# A helical minibinder against a RelE/ParE family toxin

The surface covered by this binder lay across two helices and the end of a strand in a RelE/ParE family toxin, from a type II toxin-antitoxin system of Labrys. It mixed leucines and aromatic rings with charged side chains, and included a shallow spot over a glycine. The binder, an 80-residue miniprotein, met it mainly through its second helix, with support from the third helix and from loops.

Target sequence: MTTRYEIFFRLNARSDLLSIYKHIAKAVAPKTAGSFVLGIEEFCRGLTQFPQRGIVRPGMRPGTRLAFYRRQVTISYFIDEENKRIVILEILGKGRDFEAALGIKNKNG

Starting binder sequence: SSEEFAREFSRLLSAQAELFRQGRISPEELADRFIRLLARAAAETDDPELTARMLRQVVEYLRRLGINLDDAVDDDDADQ

Predicted structure:
């Protein structure tokens, strides 16, 4: 049987979600922001099915893994085996690429 | 109506805040539930002024409960 993990969002990850919501709501629309944030939360909860699918990279804190939501949002997390939790550390949109993918208007140079 | 929608949203926040005050959920769980309620409510309405009010309500409510989502959150009076 697959071991069940619980998802745990640190407050910093919650602050990241709120920042993403605010950015999209102002730049596109609140409805788009709401749907996008719900999608991120569902993606994070899906990590409990295959916790080790994230990428481990040199130079990060030991044990940190990266997962990518729609190639636009990077989610850093680690697997707390002792407590059977997936701990979400950060949720980061990728600057200009993130804005362009969502159709946010560019400024004239 | 937008008024009934806003009242229901406020009631849902208050119910979660009560669980937090009773020690039944952690600050992280409360913040998670508040953000989920905001995101769900925003996905269900096309009223930008209502959703802006709901966002301020979430941030201010968490702050009153001692939960500060840090300086990544701009409020209305900080950058004006």
């Amino acid at each position: 049987m697959t071991t069940r993990y619980e998802i745990f969002f640190r407050l910093n990850a919650r602050s990241d979600l709120l920042s993403i919501y605010k950015h999209i709501a102002k730049a596109v629309a609140p409805k788009t922001a709401g749907s996008f944030v719900l999608g991120i939360e569902e993606f994070c909860r899906g990590l409990t099915q295959f916790p080790q699918r994230g990428i481990v990279r040199p130079g990060m804190r030991p044990g940190t893994r990266l997962a990518f939501y729609r190639r636009q949002v990077t989610i850093s997390y680690f697997i707390d085996e002792e407590n059977k939790r997936i701990v979400i550390l950060e949720i980061l949109g990728k600057g200009r690429d993130f804005e362009a993918a969502l159709g946010i208007k560019n400024k004239n140079g | 109506s937008s008024e009934e929608f806003a009242r229901e949203f406020s009631r849902l926040l208050s119910a979660q805040a009560e669980l937090f005050r009773q020690g039944r959920i952690s600050p992280e769980e409360l913040a998670d539930r508040f953000i989920r309620l905001l995101a769900r409510a925003a996905a269900e309405t096309d009223d930008p002024e209502l959703t802006a009010r709901m966002l301020r309500q979430v941030v201010e409510y968490l702050r009153r409960l001692g939960i500060n989502l840090d300086d990544a959150v701009d409020d209305d009076d900080a950058d004006q």

All structures and outcomes described here were predicted by computation, and none was measured in an experiment. Each trial introduced one or two mutations into the baseline, meaning the best binder design up to that point.

## The second helix, from the target's strand to its helical face

The first trial, E28V, replaced a binder glutamate that rested against target F8 and L11. The mutation lowered predicted affinity, and the variant could not be placed on the target with confidence. Although both partners were hydrophobic, valine may have been too short to reach them, and its branching near the backbone is poorly suited to a helix.

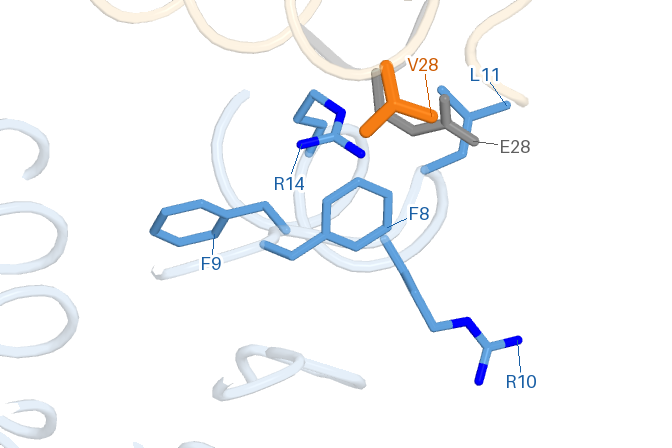
Binder mutation E28V near target F8, L11 and R14, with the old side chain in gray, the new one in orange and target residues in blue. Dashes in these pictures mark polar contacts in a single prediction; some don't hold up in repeat predictions, and the text doesn't count them.

Trial 2 made the paired change D32E/V73A. Binder D32 lay against target R14 and formed salt bridges with R14 and R45, but also sat near the like charge of target E41. Binder V73, in a loop, grazed target S15, S19 and K22. The takeaway was that predicted binding held about steady, and the baseline stayed. Binder E32 kept the salt bridges without the close approach to target E41, A73 made no lasting contact, and binder A43 settled against target G34. These adjustments brought no clear net benefit.

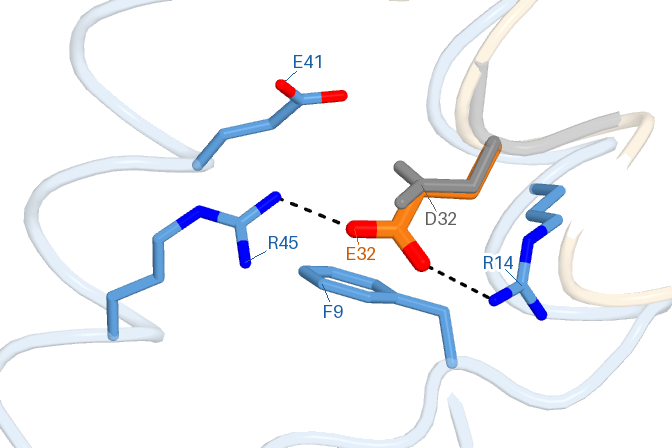
Binder mutation D32E among target F9, R14, E41 and R45.

Trial 3, D32H/A42F, changed the same aspartate along with binder A42, which nestled against target Y21 and P30. The pair left the binder's modelled hold on the target far looser, with no reliable bound arrangement. Histidine gave up the negative charge and phenylalanine put a large ring where a methyl group had fitted, so either or both could have been responsible.

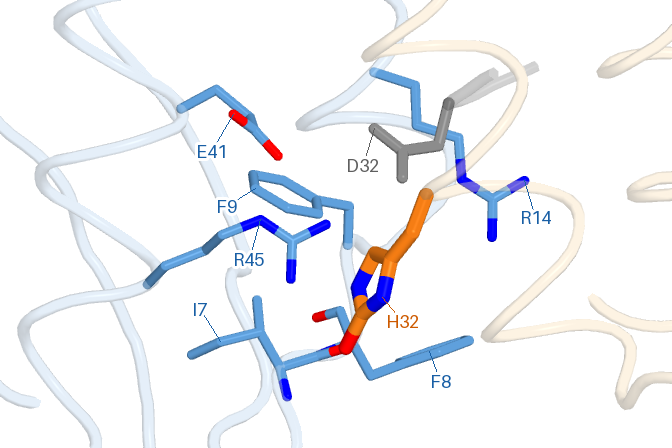
Binder mutation D32H near target F9, R14, E41 and R45.

In trial 4, I35R replaced a binder isoleucine that leaned on target R14 and L17. For this mutation, computed binding was far lower, and the binder's position became uncertain. The likely difficulty was that a nonpolar contact had been exchanged for a long, positive side chain right beside the target's own arginine.

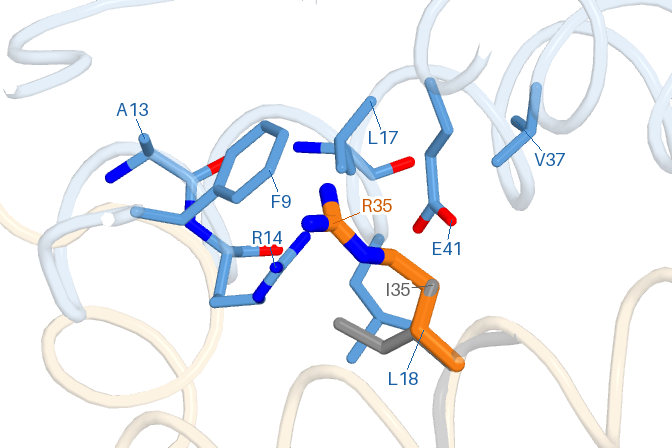
Binder mutation I35R, laid onto the earlier design's pose, with target R14, L17, L18 and V37.

Trial 5 tested S2E/D32S. Binder S2, in the first helix, had no regular partner on the target, whereas D32 paired with target R14 and R45. Once both mutations were in the sequence, expected affinity was essentially unchanged, and neither was kept. Binder E2 stayed out of the interface, while S32 touched target R14 and hydrogen-bonded to it. The salt bridges thus appeared dispensable, perhaps because the new hydrogen bond and relief from repulsion by target E41 made up for them.

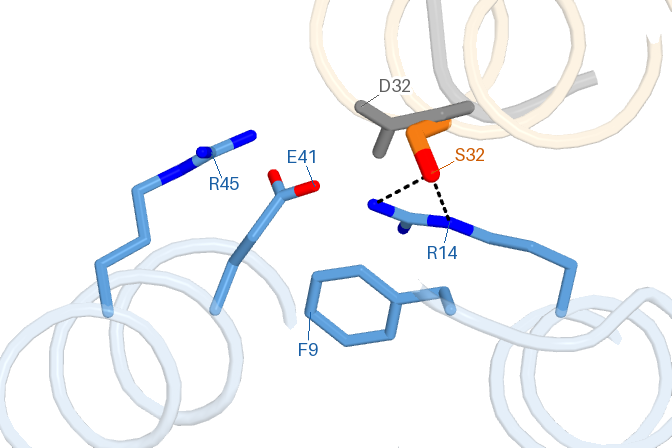
Binder mutation D32S beside target F9, R14, E41 and R45.

## The patch around target Y21, P30 and G34

Trial 6, A42D/A43S, altered neighboring binder alanines: A42, which met target Y21 and P30, and A43, which brushed target K31, G34, S35 and L38. With these mutations, the predicted complex weakened greatly, and no dependable placement emerged. Burying an aspartate against a ring and a proline would cost it favorable contacts with water, a plausible cause, although the serine's share could not be separated.

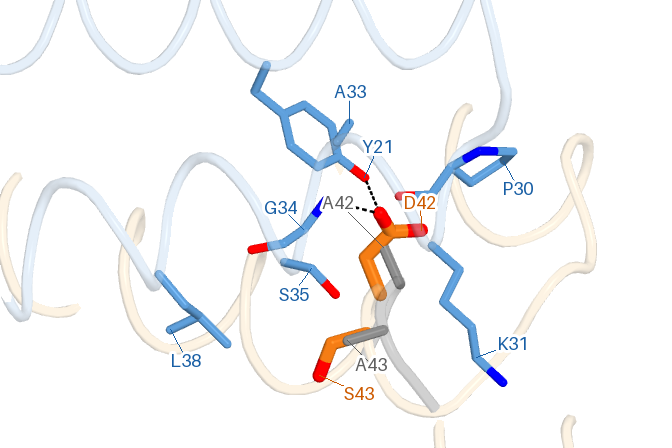
Binder mutations A42D/A43S facing target Y21, P30, K31 and G34.

Trial 7 introduced L38R at a binder leucine that lay against target Y21. Its effect was to lower predicted affinity sharply, leaving no trustworthy picture of the complex. Arginine can stack on tyrosine, but this site probably favored a compact hydrocarbon over a charged group that needs water or a polar partner.

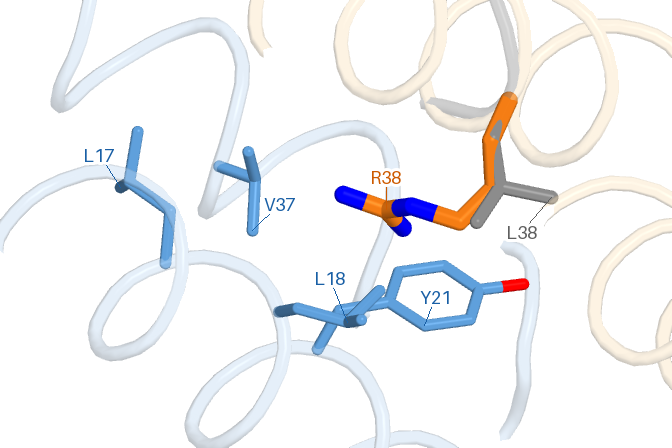
Binder mutation L38R, superimposed on the earlier design's pose, with target L17, L18, Y21 and V37.

In trial 8, A42R changed only the binder alanine facing target Y21 and P30. The upshot was that modelled binding deteriorated severely, and the binder had no well-defined position. Here position 42 alone accounted for the loss, suggesting a snug nonpolar site that could not accept arginine's bulk, its charge, or both. That reading also fitted the earlier variants carrying phenylalanine or aspartate there.

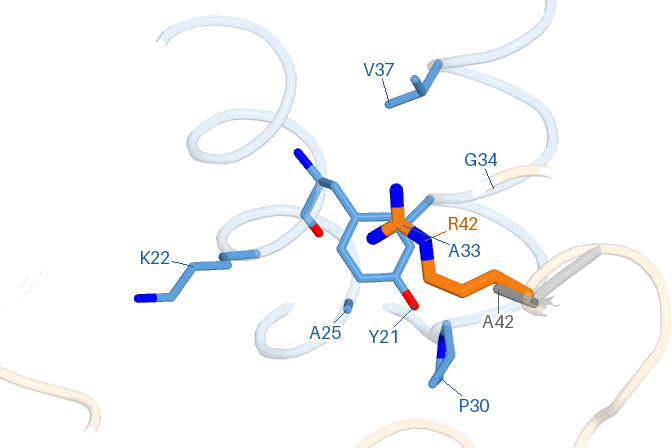
Binder mutation A42R, laid onto the earlier design's pose, near target Y21, P30 and G34.

Trial 9, L55A, shortened a leucine in the binder's third helix that contacted target L18, Y21 and K22. It left the predicted hold looser than the baseline's, and the bound geometry was unresolved. Alanine presumably could not cover the same nonpolar surface, a contribution on which the starting design seemed to depend.

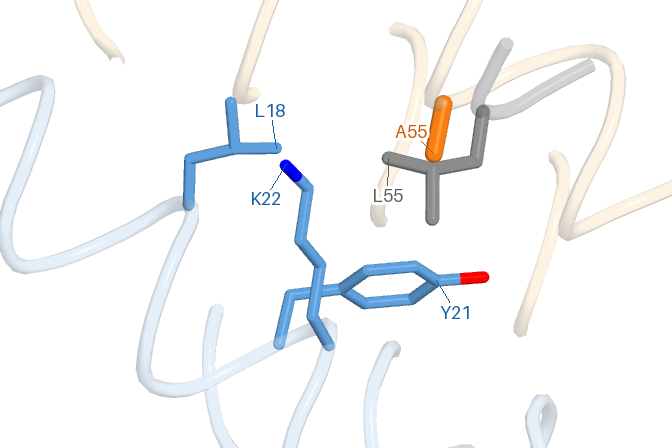
Binder mutation L55A opposite target L18, Y21 and K22.

Trial 10, A43G, removed the binder methyl group that skimmed target K31, G34, S35 and L38. For this variant, computed binding was lower, again without a convincing placement. Even that light contact may have been useful, or glycine's flexibility may have loosened this part of the second helix.

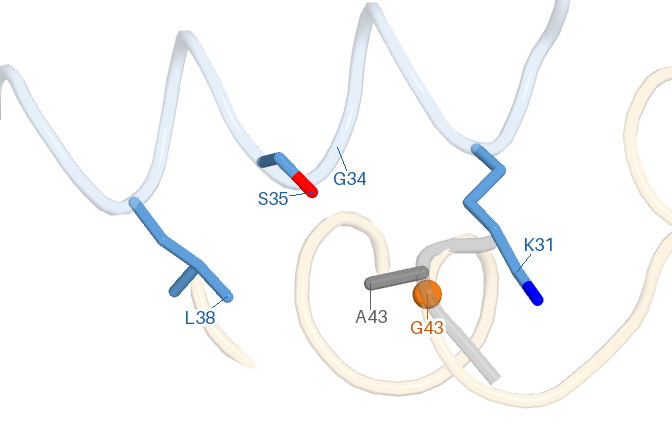
Binder mutation A43G over target K31, G34, S35 and L38.

## The binder's loops and the target's arginine patch

Trial 11, still made on the starting design, combined the loop mutations T45S/D74E. Binder T45 lightly touched target K31, and D74 had no persistent contact. With both mutations in place, predicted affinity was higher, and this design became the baseline. Binder S45 still only grazed target K31, and E74 remained unengaged. Elsewhere, binder R40 gained contact with target L38, and binder A43 with target G34. The second helix may have seated itself better, but the contacts did not reveal how, or which mutation mattered.

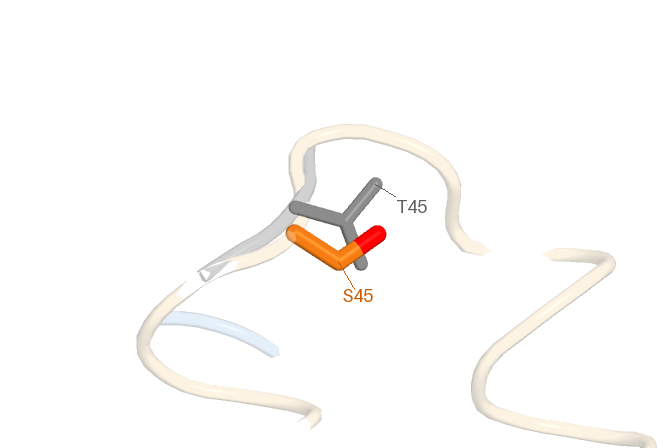
Binder mutation T45S, with no target residue near enough to be drawn.

In trial 12, D32G removed the binder side chain that, in the new baseline, lay against target F9 and R14, formed salt bridges with R14 and R45, and approached E41. Owing to this mutation, the modelled complex strengthened greatly, and D32G joined T45S/D74E in the baseline. Binder G32 made only glancing contact with target R14, so no new attraction explained the gain. Removing the charge seemed insufficient, since the earlier serine variant had shown no advantage. More likely, the absence of a side chain let the helix sit more comfortably against the target.

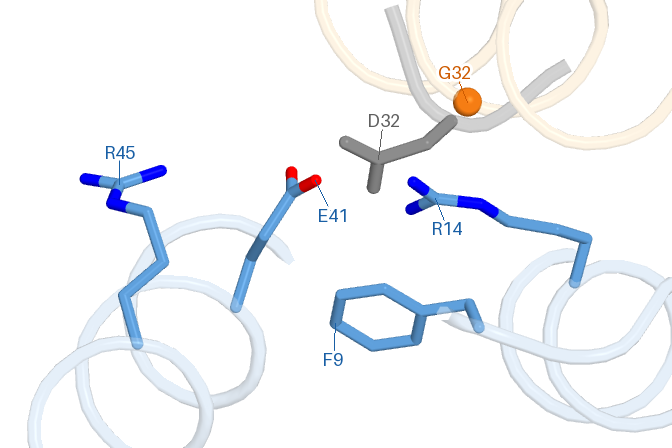
Binder mutation D32G with target F9, R14, E41 and R45.

## The center of the interface and its margins

Trial 13 tested T51N/I67H. Binder T51, in the third helix, just reached target Y21 and P30, while the loop residue I67 just reached target L11. Together the mutations lowered predicted affinity substantially. Binder N51 pressed against target P30, and H67 had no stable contact. In the second helix, A39, R40 and A43 lost their respective contacts with target V37, L38 and G34. One or both polar replacements may have disturbed the binder's own packing and shifted that helix.

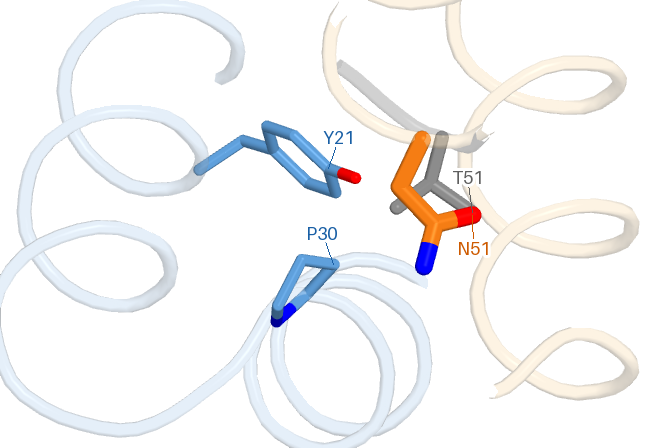
Binder mutation T51N beside target Y21 and P30.

Trial 14, A39H, enlarged a binder alanine that sat against target G34, V37 and L38. The result was that computed binding deteriorated sharply. Histidine contacted target Y21, V37 and L38, but no longer G34. Binder L38 lost its contact with target Y21, and binder E28 lost a backbone hydrogen bond with target R14. The backbone hydrogen bond with target S15 passed from binder L69 to D70. The ring probably acted as a wedge where alanine had allowed the helices to approach closely.

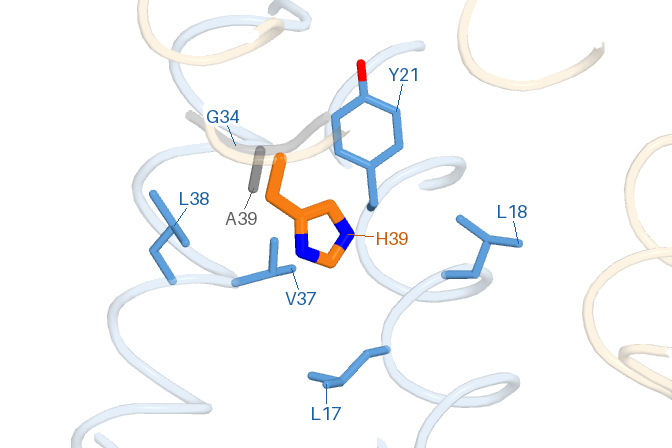
Binder mutation A39H among target Y21, G34, V37 and L38.

In trial 15, D70V replaced a binder loop aspartate that brushed target S15. It left the predicted hold much as it was and was not carried forward. Binder V70 took over the backbone hydrogen bond with target S15 from L69, and binder L55 gained contact with target L18. Exchanging one backbone interaction for another may have mattered little, and the aspartate's charge appeared unnecessary.

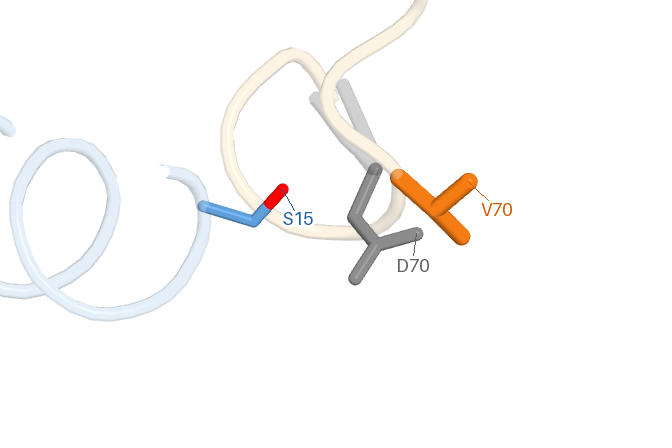
Binder mutation D70V next to target S15.

## Contacts along the target helix bearing R14 and Y21

Trial 16, G32E, put an acidic side chain where the binder's glycine had only grazed target R14. For this mutation, expected binding was far lower. Binder E32 lay against target R14 and formed a salt bridge with R45. Binder T51 gained contact with target P30, and the backbone hydrogen bond with target S15 again moved from binder L69 to D70. The salt bridge apparently did not repay the cost of fitting in a side chain and partly stripping it of water.

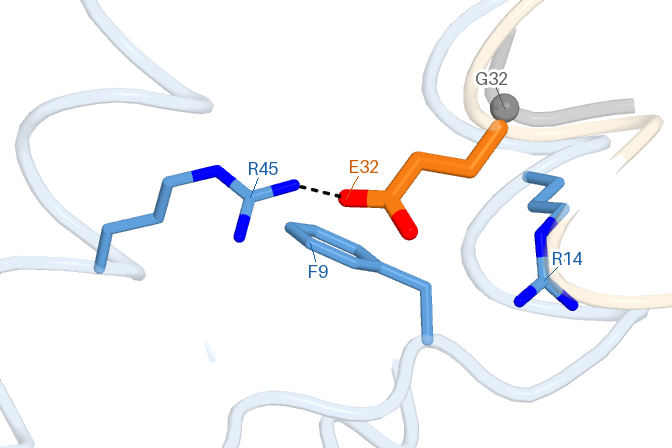
Binder mutation G32E near target F9, R14 and R45.

Trial 17 repeated L55A on the current baseline, where the binder leucine contacted target Y21 and K22. Once alanine was in the sequence, predicted affinity was about unchanged, and the baseline kept its leucine. Binder A55 retained only a faint contact with target Y21. The same mutation had been harmful in the starting design, so a better-seated second helix may have made this support less necessary.

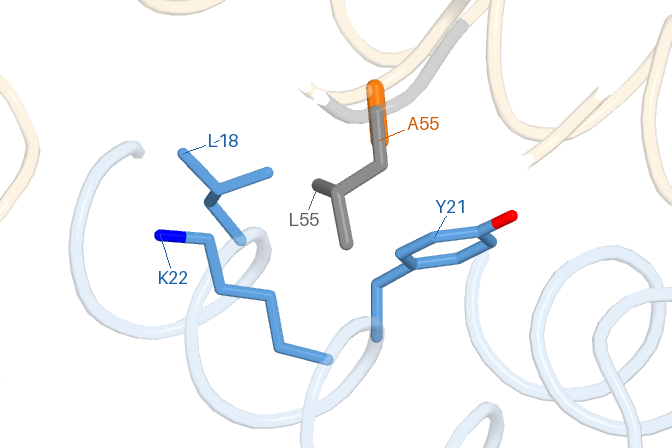
Binder mutation L55A alongside target L18, Y21 and K22.

In trial 18, G32N placed a neutral amide at the binder glycine that skimmed target R14. Owing to this change, the computed complex weakened greatly. Binder N32 rested on target F9 and R14. Binder E28 gained packing against target R14 but lost it against R10 and L11, and binder L69 also parted from target L11. Since both a neutral and an acidic residue fell well short of glycine, crowding seemed a better explanation than charge.

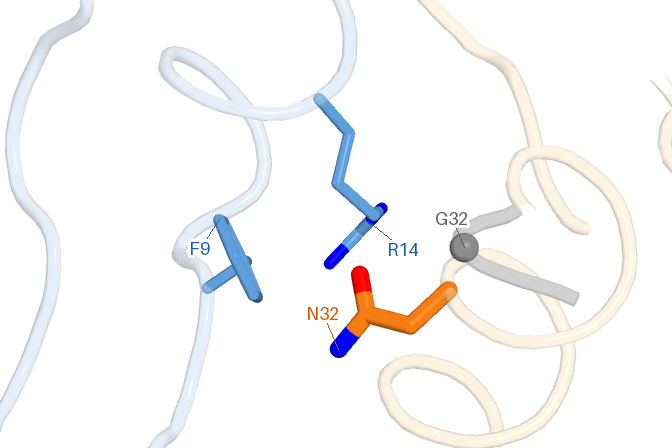
Binder mutation G32N beside target F9 and R14.

Trial 19 tested E28L/I35L. Binder E28 contacted target F8, R10 and L11 and shared a backbone hydrogen bond with R14, while binder I35 lay against target R14 and L18. The pair left the modelled hold looser than the baseline's. Binder L28 kept only target F8 and L11, whereas L35 retained the isoleucine's partners. Binder A31 also lost contact with target R14, and binder L69 with target L11. Losing glutamate near the target's arginines may have mattered, but the altered branching at position 35 could also have shifted the fit.

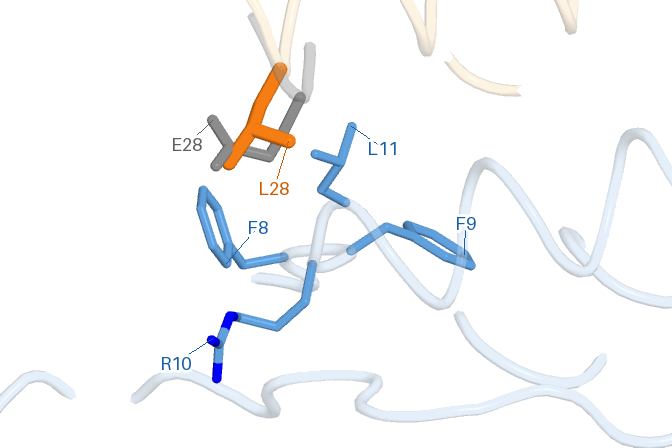
Binder mutation E28L near target F8, F9, R10 and L11.

## The interface as a whole

The best design was D32G/T45S/D74E. It was predicted to bind far better than the starting design, and its interface was modelled with confidence.

Final binder sequence: SSEEFAREFSRLLSAQAELFRQGRISPEELAGRFIRLLARAAAESDDPELTARMLRQVVEYLRRLGINLDDAVEDDDADQ

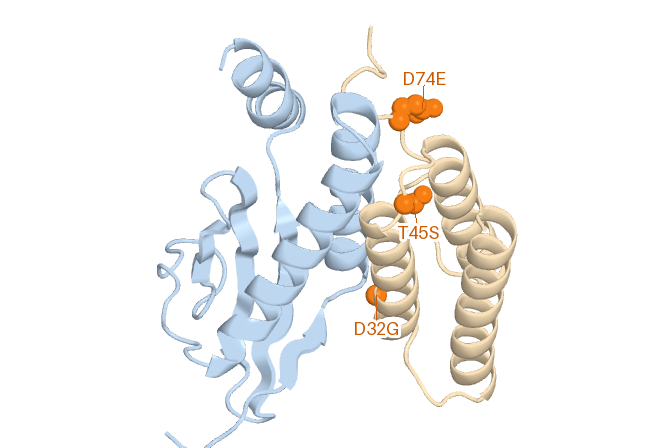
The whole final complex, with the target in pale blue, the binder in pale orange and the side chains that differ from the start as orange spheres.

The predictions favored a second helix with hydrophobic side chains where the target left room and very small residues where it came close. Binder I35 covered target R14 and L18, and binder L38 covered target Y21. The binder's alanines at 39, 42 and 43 fitted the surface formed by target Y21, P30, G34, V37 and L38. At binder position 32, glycine was preferred to every alternative tried, even those that formed salt bridges with the target's arginines.

Around this core, the favored design kept binder E28 against target F8, R10 and L11, binder A31 against target R14, and binder L69 against target L11, S15 and L18. Salt bridges joined binder R36 to target E41 and binder D46 to target K31, though neither was tested by mutation. T45S/D74E was favorable as a pair, position 70 tolerated valine, and the leucine at 55 mattered in the starting design but little in the improved one.

The predictions argued against arginine at binder positions 35, 38 and 42, a bulky ring at 39, valine at 28, glycine at 43, and the combined polar changes at 51 and 67. Above all, they favored a close, largely nonpolar fit of the second helix, with no side chain at position 32.